Biochemist: A histidine sits in a loop of our target, a cupin domain protein from Eubacteriales, with glutamate, aspartate and lysine just along the chain. What does an antibody Fv need to bind this protein?

The target sequence is: MYKYAGKILDLPLDTENNFIENSEKRIVFGPNGRFWDNNVMRSFTLHPMVKSVVHSHKWSHLMICLYGQGQFVVGDDVVDVEQGVWAYIPPDVPHYFVNHSEDKDFTFLCIVPPEGEVNPLQPL

The starting Fv is: VH: QVQLVQSGAEVKKPGSSVKVSCKASGYNGVFNLISWVRQAPGQGLEYLGYIDLDNGNTNYNEKFKGRVTITADKSTSTAYMELSSLRSEDTAVYYCARGVLLLKRITLLKVWGQGTMVTVSS VL: DVVMTQSPLSLPVTLGQPASISCRSSQSLLDSNGDTYLNWFQQRPGQSPRRLIYKVSKRDSGVPDRFSGSGSGTDFTLKISRVEAEDVGVYYCMQNLQYPPTFGQGTKLEIK

Computed backbone of the complex, before any changes:
Amino acid sequence: MYKYAGKILDLPLDTENNFIENSEKRIVFGPNGRFWDNNVMRSFTLHPMVKSVVHSHKWSHLMICLYGQGQFVVGDDVVDVEQGVWAYIPPDVPHYFVNHSEDKDFTFLCIVPPEGEVNPLQPL
Amino acid sequence: QVQLVQSGAEVKKPGSSVKVSCKASGYNGVFNLISWVRQAPGQGLEYLGYIDLDNGNTNYNEKFKGRVTITADKSTSTAYMELSSLRSEDTAVYYCARGVLLLKRITLLKVWGQGTMVTVSS
Amino acid sequence: DVVMTQSPLSLPVTLGQPASISCRSSQSLLDSNGDTYLNWFQQRPGQSPRRLIYKVSKRDSGVPDRFSGSGSGTDFTLKISRVEAEDVGVYYCMQNLQYPPTFGQGTKLEIK
Repeated sequence: MYKYAGKILDLPLDTENNFIENSEKRIVFGPNGRFWDNNVMRSFTLHPMVKSVVHSHKWSHLMICLYGQGQFVVGDDVVDVEQGVWAYIPPDVPHYFVNHSEDKDFTFLCIVPPEGEVNPLQPL
Repeated sequence: QVQLVQSGAEVKKPGSSVKVSCKASGYNGVFNLISWVRQAPGQGLEYLGYIDLDNGNTNYNEKFKGRVTITADKSTSTAYMELSSLRSEDTAVYYCARGVLLLKRITLLKVWGQGTMVTVSS
Repeated sequence: DVVMTQSPLSLPVTLGQPASISCRSSQSLLDSNGDTYLNWFQQRPGQSPRRLIYKVSKRDSGVPDRFSGSGSGTDFTLKISRVEAEDVGVYYCMQNLQYPPTFGQGTKLEIK
């Protein structure tokens, strides 16, 4: 079997740097043996009815929805999200993510620079 | 648990306006759409419009556009529906209901206010 | 606006017997995402409406399993397997595929 391929859901859960309750976070690519030294690609799965805490920071996000439906709320803008929708979240803009579904998970990729792979409530 | 508590019954004269409040308690920031629905005596349900409590965005059923105004106070988690130029046909119970707007669809959830009777008579 | 038509409008039922309510929409409620946006509400005498079922067949939490929904496209059914006294009230179907959401006329369920 080829060892540098696999399913995202088979990757380890990251429970130490996941600030979203009732969600799953996984590092897909990034430093520390994940084939990408200059960025971190995270997978977030928000379970039904989950809303993340509003936050802002000095790094940006690149967002791509893989499964389900939900919203990315960026400043005063609300982006309806379904599979294949992308979004750019600029630095210093308040934002949060919401799964409004009563019965389906909402899964998206989030790419940040390595300094963005911290708990935003407990910066190093 | 989220609860919606509405203001009390109103009796109004034709040509006046009414403002009904809907306070969300137990709200934790999830699913902040408040929709308004009315029910004339012995009749079915009719959708009026919504407000998103998070961002203030509104939309109105075109049948009522120009007469209905929906506002909110984020600090108290309270939505308001004002209906102007009242007619006897506006006599109804007015409900608020919790909802979600996603991909241009309105989902009405299971949580509804107790209703506010508005009677329009001379 | 999508027109929702219910039948019957009045449904007397013997306690403990099944009840069935039909709802028809003027156009398909199937979305390209594979979901069908049809809901059922119950309004007990003197109370606010309460959602029982969403997406045709999914029961809300706390709704007894004697309530079931079925159907597709434009034709939908709410069934109560054994009517209990607390089931008295008016039942509405509602579509939320297109704005504005629209309701059927209601079906008044009574114990005879």

Structural biologist: Every structure and outcome here is computed, and none is measured. H: and L: mark the binder's heavy and light chains, target residues have no prefix, and numbering is sequential along each chain. Each step modifies the reference, the best design so far. Initially that is the starting Fv, which has no reliable placement on the target, so its contacts are unknown.

Biochemist: Is binding tighter or looser after H:Leu102Lys, in CDR-H3?

Structural biologist: Looser, by prediction. A positive charge replaces a hydrophobic side chain, but the pose remains too uncertain to explain the decline.

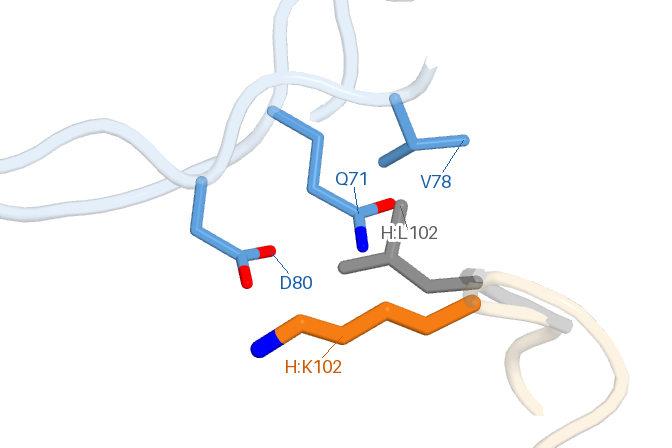
H:Leu102Lys, with the old binder overlaid on the new pose, shows the old side chain in gray, the new in orange, and target Gln71, Val78 and Asp80 in blue. These views use one predicted model apiece and draw its polar contacts as dashes; the text counts only contacts that most of the models share.

Biochemist: How does H:Leu102Trp alter the way the binder recognises the target?

Structural biologist: Predicted recognition worsens. The large aromatic ring also leaves the binder without a dependable pose, so leucine stays.

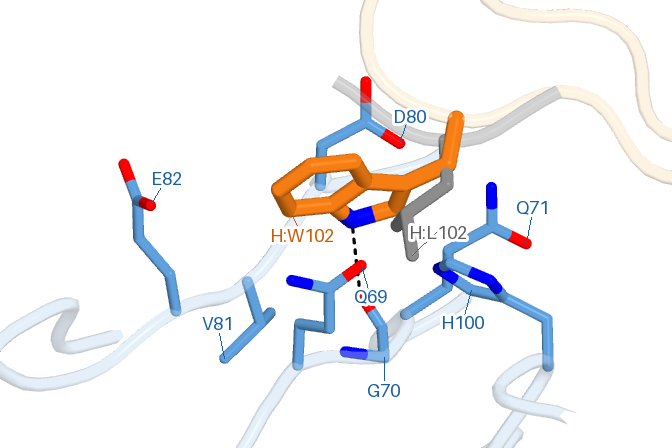
H:Leu102Trp is shown with target residues including Gln69, Asp80 and His100.

Biochemist: Would H:Gly29Leu and H:Val30Ile in CDR-H1, with H:Leu109Ile in CDR-H3, hurt the binder's grip?

Structural biologist: Yes, they are expected to weaken binding. CDR-H1 gains hydrophobic bulk, but no trustworthy interface emerges.

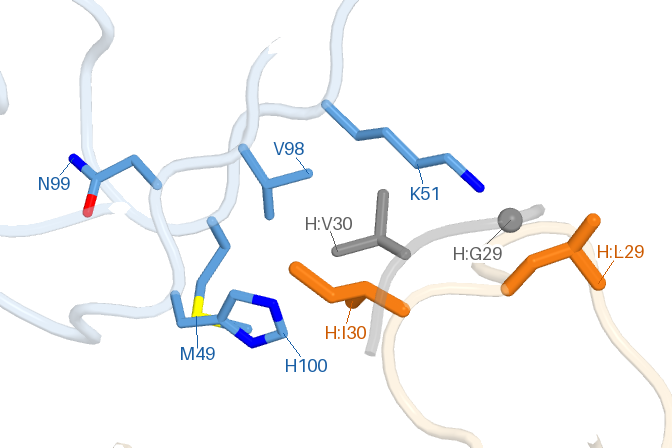
H:Gly29Leu and H:Val30Ile appear with target residues including Met49, Lys51 and His100.

Biochemist: Does combining H:Asn32Pro in CDR-H1, H:Leu103Gln in CDR-H3 and the framework substitution L:Tyr54Leu weaken the interaction?

Structural biologist: Yes, the modelled interaction weakens. Proline restricts the backbone, glutamine adds polarity and an aromatic ring goes, but I cannot tell which matters.

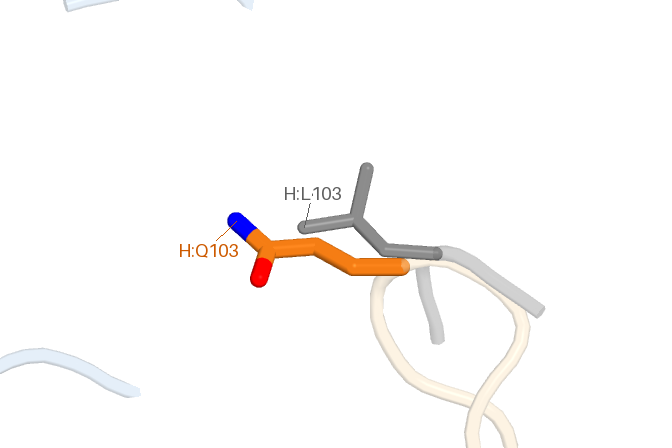
H:Leu103Gln is shown with the old binder overlaid on the new pose and no target residue near enough to draw.

Biochemist: Tighter or looser with H:Val100Tyr in CDR-H3, L:Asp35Trp in CDR-L1 and L:Tyr54Met?

Structural biologist: Looser is the prediction. These aromatic additions to the loops offer broad surfaces for packing, yet the binder's position stays unresolved.

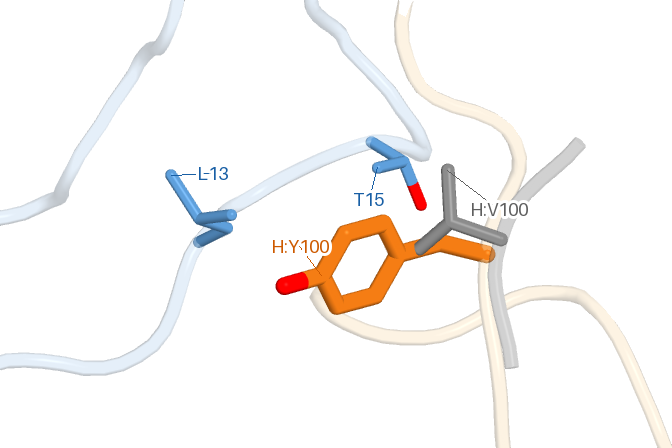
H:Val100Tyr appears with target Leu13 and Thr15, the old binder overlaid on the new pose.

Biochemist: What happens to recognition with H:Tyr27Arg and H:Phe31His in CDR-H1, plus L:Asp35Ser?

Structural biologist: It is computed to worsen. The loops become more positive overall, with no credible pose to show why the combination suffers.

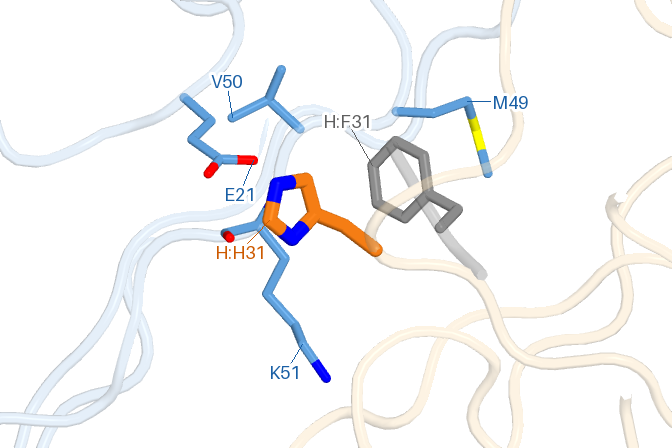
H:Phe31His appears with target Glu21, Met49, Val50 and Lys51, the old binder overlaid on the new pose.

Biochemist: Would H:Val100Lys, H:Leu109Gly and L:Tyr54Ile together hurt the grip?

Structural biologist: Yes, predicted binding weakens. CDR-H3 gains a charge and backbone freedom, but I still have no firm contacts to interpret.

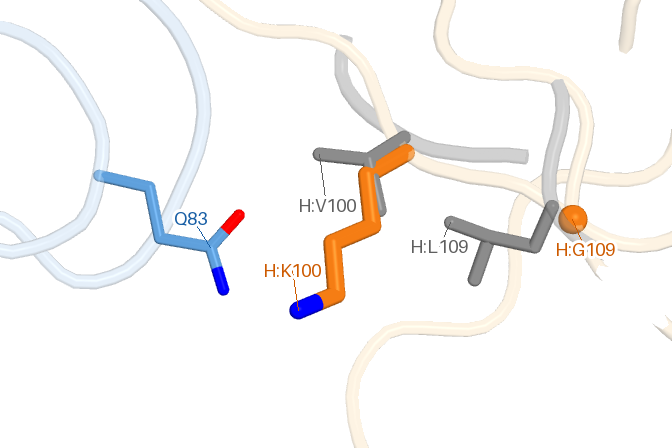
H:Val100Lys and H:Leu109Gly appear with target Gln83, the old binder overlaid on the new pose.

Biochemist: Do H:Asn32Met, H:Leu103Ile and, in CDR-L2, L:Asp60Glu weaken the interaction?

Structural biologist: Yes, they are predicted to. The last two are conservative substitutions, but with the placement in doubt I cannot blame the methionine.

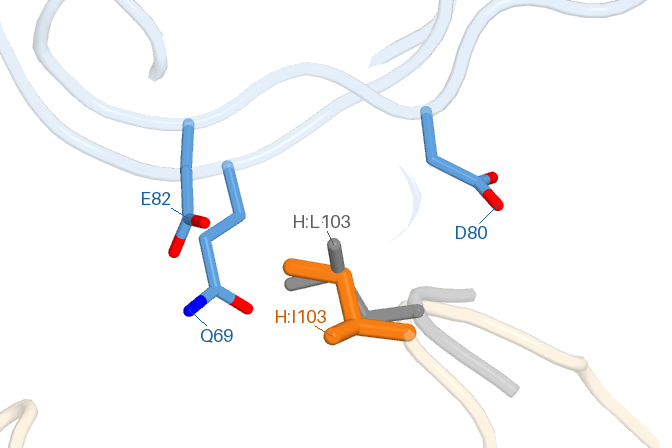
H:Leu103Ile is shown with target Gln69, Asp80 and Glu82.

Biochemist: Tighter or looser when H:Gly29Leu and H:Leu109Ile return, now with H:Val100Ile?

Structural biologist: Looser, as modelled, and again without a settled pose to explain it. The starting Fv remains the reference.

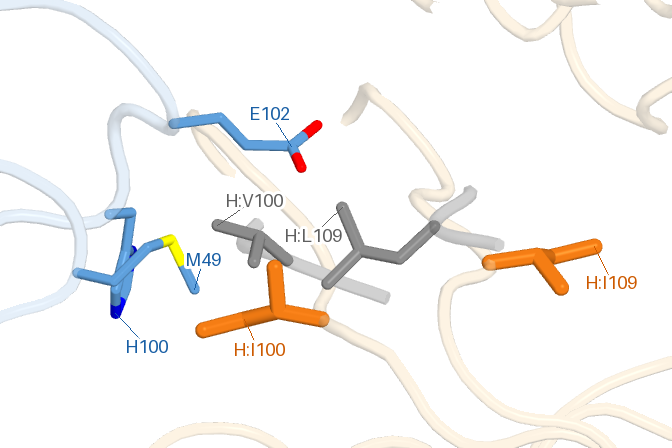
H:Val100Ile and H:Leu109Ile are shown with target Met49, His100 and Glu102.

Biochemist: How does recognition change with H:Val100Ala and H:Lys110Asp in CDR-H3, plus L:Asn33Asp in CDR-L1?

Structural biologist: Predicted recognition improves greatly, and all three enter the new reference. There is now a pose I can interpret. H:Ala100 rests against His100, L:Asp33 grazes Gln69 and Lys104, and H:Asp110 lies near Glu102, a normally unfavourable pairing of negative charges. A small side chain may let CDR-H3 approach the histidine, which would fit the poorer variants carrying tyrosine, lysine or isoleucine there. But those also came in combinations, so no single substitution earns the credit.

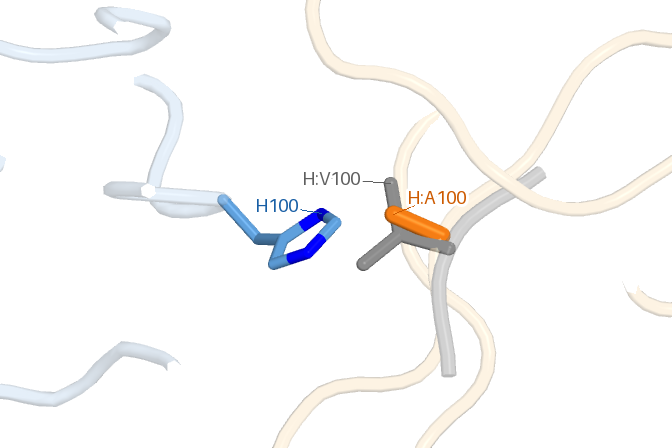
H:Val100Ala is shown with target His100.

Biochemist: Would L:Lys55Ile, in CDR-L2, hurt the grip?

Structural biologist: The lysine lies against Asp103 and forms a salt bridge with it, while also sitting near the positive Lys104. Yes, replacing it is expected to weaken binding. Isoleucine only brushes Asp103, L:Tyr54 loses its packing there, and L:Asp35 ends up near that same negative charge. The lost salt bridge probably outweighs any relief of repulsion, including that between L:Asp60 and Glu102. Lysine stays.

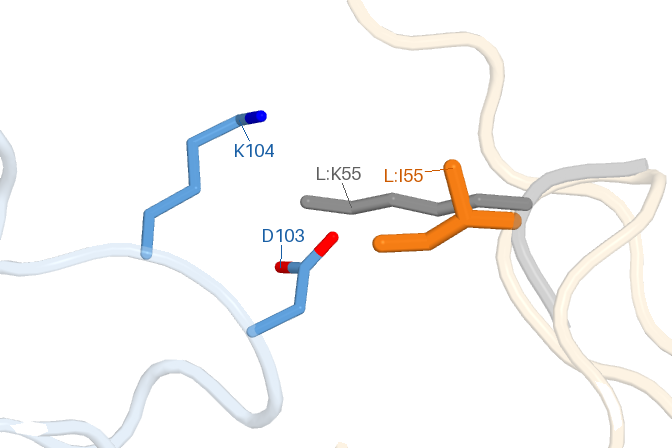
L:Lys55Ile is shown with target Asp103 and Lys104.

Biochemist: Do H:Leu102Thr and H:Leu108His in CDR-H3, with L:Tyr54Ala, weaken the interaction?

Structural biologist: In the reference, H:Leu102 contacts Gln69 and Ser101, H:Leu108 meets Met49 and Glu102, and L:Tyr54 lies against Glu102 and Asp103. Yes, the modelled interaction weakens, so none is kept. Threonine just skims Gln69, Gln71 and His100, and alanine hardly reaches Glu102. Histidine retains the leucine's partners and hydrogen bonds to the His100 backbone. H:Phe31 also gains packing on Met49, and H:Asp110 no longer sits close to Glu102. Those apparent gains leave the decline poorly explained, and I cannot assign it to one substitution.

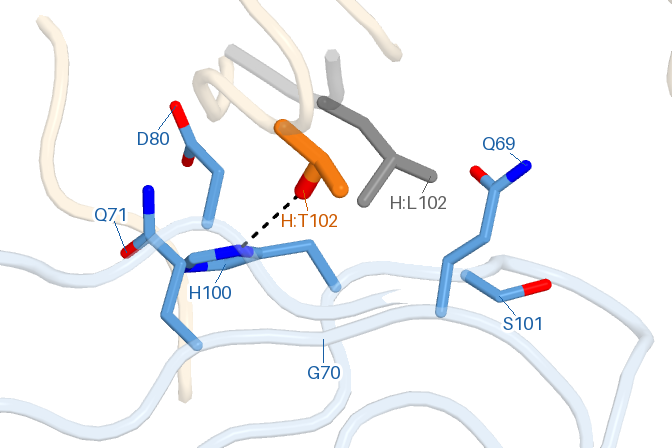
H:Leu102Thr appears with target residues including Gln69, Gln71, His100 and Ser101.

Biochemist: Tighter or looser after H:Leu108Gly alone?

Structural biologist: That leucine packs against Met49 and Glu102. Binding is predicted to be tighter without it, and this becomes the reference. Glycine scarcely touches Glu102, but H:Phe31 now packs against both Met49 and Glu102. L:Asp33 gains a backbone hydrogen bond with Lys104, and L:Lys55 is no longer close to that like charge. I infer that removing bulk, or freeing the backbone, lets the surrounding loops fit better.

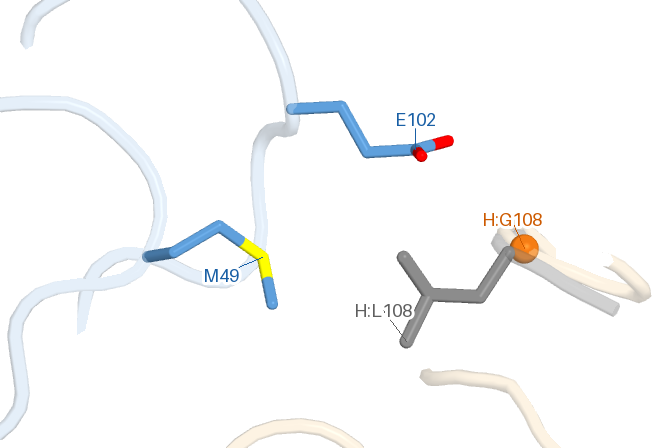
H:Leu108Gly is shown with target Met49 and Glu102.

Biochemist: How does H:Leu102Thr by itself alter recognition?

Structural biologist: The leucine still rests on Gln69 and Ser101. Predicted recognition is essentially unchanged, so the reference stands. Threonine keeps the Gln69 packing and hydrogen bonds to His100, while H:Leu101 loses its backbone hydrogen bond with that histidine. The gain and losses plausibly cancel. This also hints that threonine alone does not explain the decline in the earlier combination, although the reference differs between the two steps.

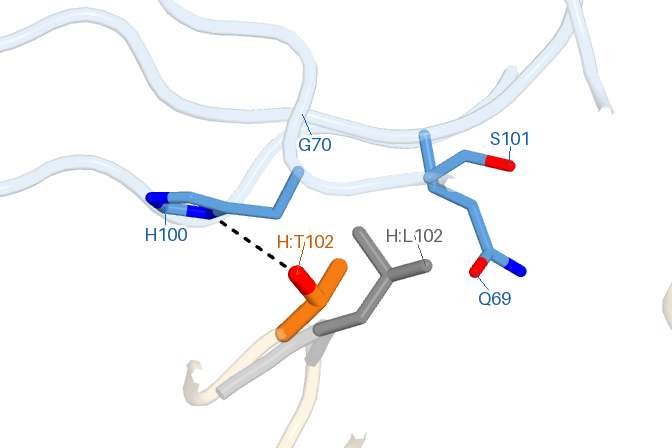
H:Leu102Thr is shown with target Gln69, Gly70, His100 and Ser101.

Biochemist: Would H:Leu102Met, L:Tyr54Asn and, in CDR-L1, L:Asp31Ser hurt the grip?

Structural biologist: Beforehand, the leucine meets Gln69 and Ser101, the tyrosine meets Glu102 and Asp103, and the aspartate grazes Gln69. No, predicted binding holds about steady, and the reference stays. Methionine packs against Gln69, while neither new light-chain residue keeps a consistent contact. The backbone hydrogen bonds linking H:Leu101 to His100 and L:Asp33 to Lys104 disappear, as does the close approach of L:Asp60 to Glu102. Reduced repulsion may compensate, but the contacts do not fully explain this tolerance.

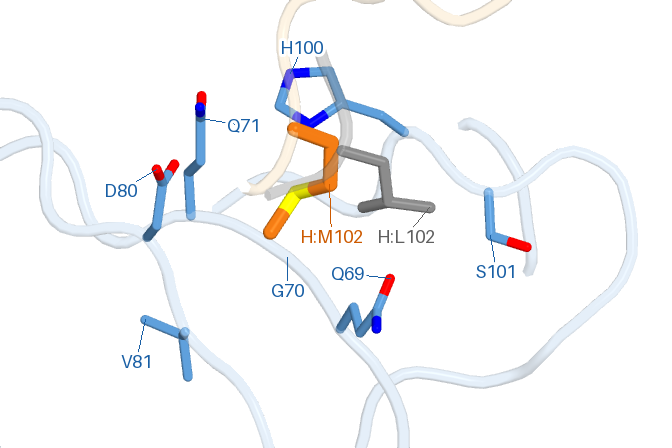
H:Leu102Met appears with target residues including Gln69, His100 and Ser101.

Biochemist: Do H:Leu101Phe and H:Leu103Ile in CDR-H3, with L:Asp33Pro, weaken the interaction?

Structural biologist: H:Leu101 has its backbone bond with His100, H:Leu103 lies across Gln69, Asp80 and Glu82, and L:Asp33 hydrogen bonds to Gln69 besides its backbone bond with Lys104. Yes, the computed interaction weakens sharply, and the reference is retained. H:Phe101 makes its backbone bond with Gln71 instead, and H:Leu102 trades Ser101 for Gly70. H:Ile103 keeps its neighbours and adds a backbone bond with Asp80, while proline merely brushes Gln69. A shifted CDR-H3 and lost CDR-L1 hydrogen bonding could both contribute.

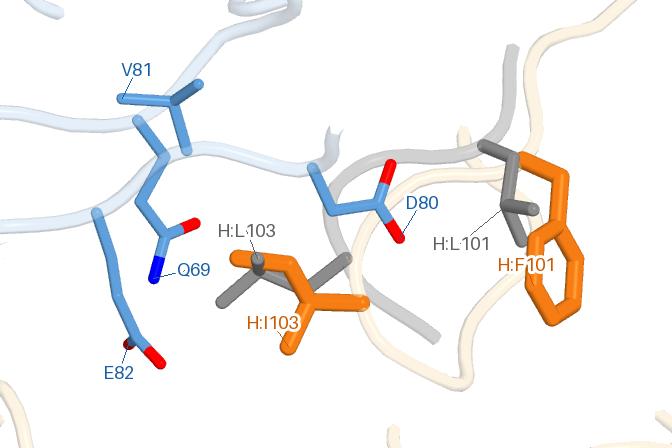
H:Leu101Phe and H:Leu103Ile are shown with target Gln69, Asp80, Val81 and Glu82.

Biochemist: Tighter or looser with H:Leu102Val, L:Asp33Glu and L:Asp35Pro?

Structural biologist: The leucine packs against Gln69 and Ser101, L:Asp33 bonds with Gln69 and Lys104, and L:Asp35 forms a salt bridge with Lys104. Much looser, the prediction says, and the binder can no longer be placed reliably. Proline cannot make that salt bridge, glutamate lengthens a hydrogen-bonding side chain, and valine branches close to the backbone. Any of these might disturb the fit, and none is kept.

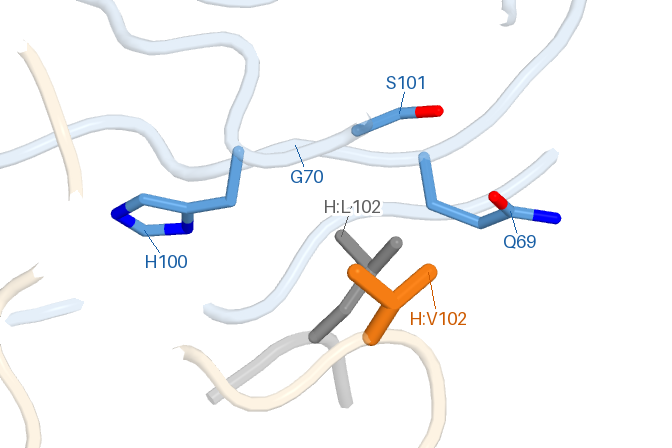
H:Leu102Val is shown with target Gln69, Gly70, His100 and Ser101.

Biochemist: Which design is best overall?

Structural biologist: The one carrying H:Val100Ala, H:Leu108Gly, H:Lys110Asp and L:Asn33Asp. It is predicted to be far better than the start, with moderate confidence in its interface.

Its sequence is: VH: QVQLVQSGAEVKKPGSSVKVSCKASGYNGVFNLISWVRQAPGQGLEYLGYIDLDNGNTNYNEKFKGRVTITADKSTSTAYMELSSLRSEDTAVYYCARGALLLKRITGLDVWGQGTMVTVSS VL: DVVMTQSPLSLPVTLGQPASISCRSSQSLLDSDGDTYLNWFQQRPGQSPRRLIYKVSKRDSGVPDRFSGSGSGTDFTLKISRVEAEDVGVYYCMQNLQYPPTFGQGTKLEIK

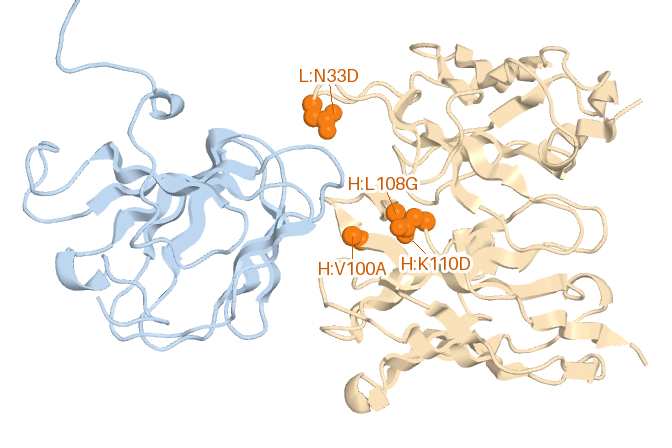
The whole final complex shows the target in pale blue, the binder in pale orange, and side chains that differ from the start as orange spheres.

Biochemist: So what does this target want from a binder?

Structural biologist: The predictions favour a close fit around His100 and complementary charges along the loop that follows it. In the heavy chain, that means small residues at H:Gly108 and, less certainly, H:Ala100, with hydrophobic H:Val30 and H:Phe31 against Met49. H:Val30 and H:Leu101 make backbone hydrogen bonds with His100. H:Leu102 and H:Leu103 pack around Gln69, which also hydrogen bonds to H:Arg105.

In the light chain, they favour positive side chains opposite the target's acids: L:Arg51 at Glu102, and L:Lys55 and L:Lys58 at Asp103. The negative L:Asp35 pairs with Lys104, and L:Asp33 links Lys104 and Gln69 through hydrogen bonds. H:Asp110 and L:Asp60 remain near Glu102, and no step isolates what those like charges cost.

Avoid trading L:Lys55 for a hydrophobic residue such as isoleucine. Be wary of altering L:Asp33 or putting proline into CDR-L1, since both of the largest predicted losses involve such changes, alongside others. H:Leu102 can give way to threonine, or to methionine in combination, but lysine and tryptophan fare worse there in the starting Fv. And a contact is not always worth keeping: the modelled interface improves when H:Leu108 gives up its side chain altogether.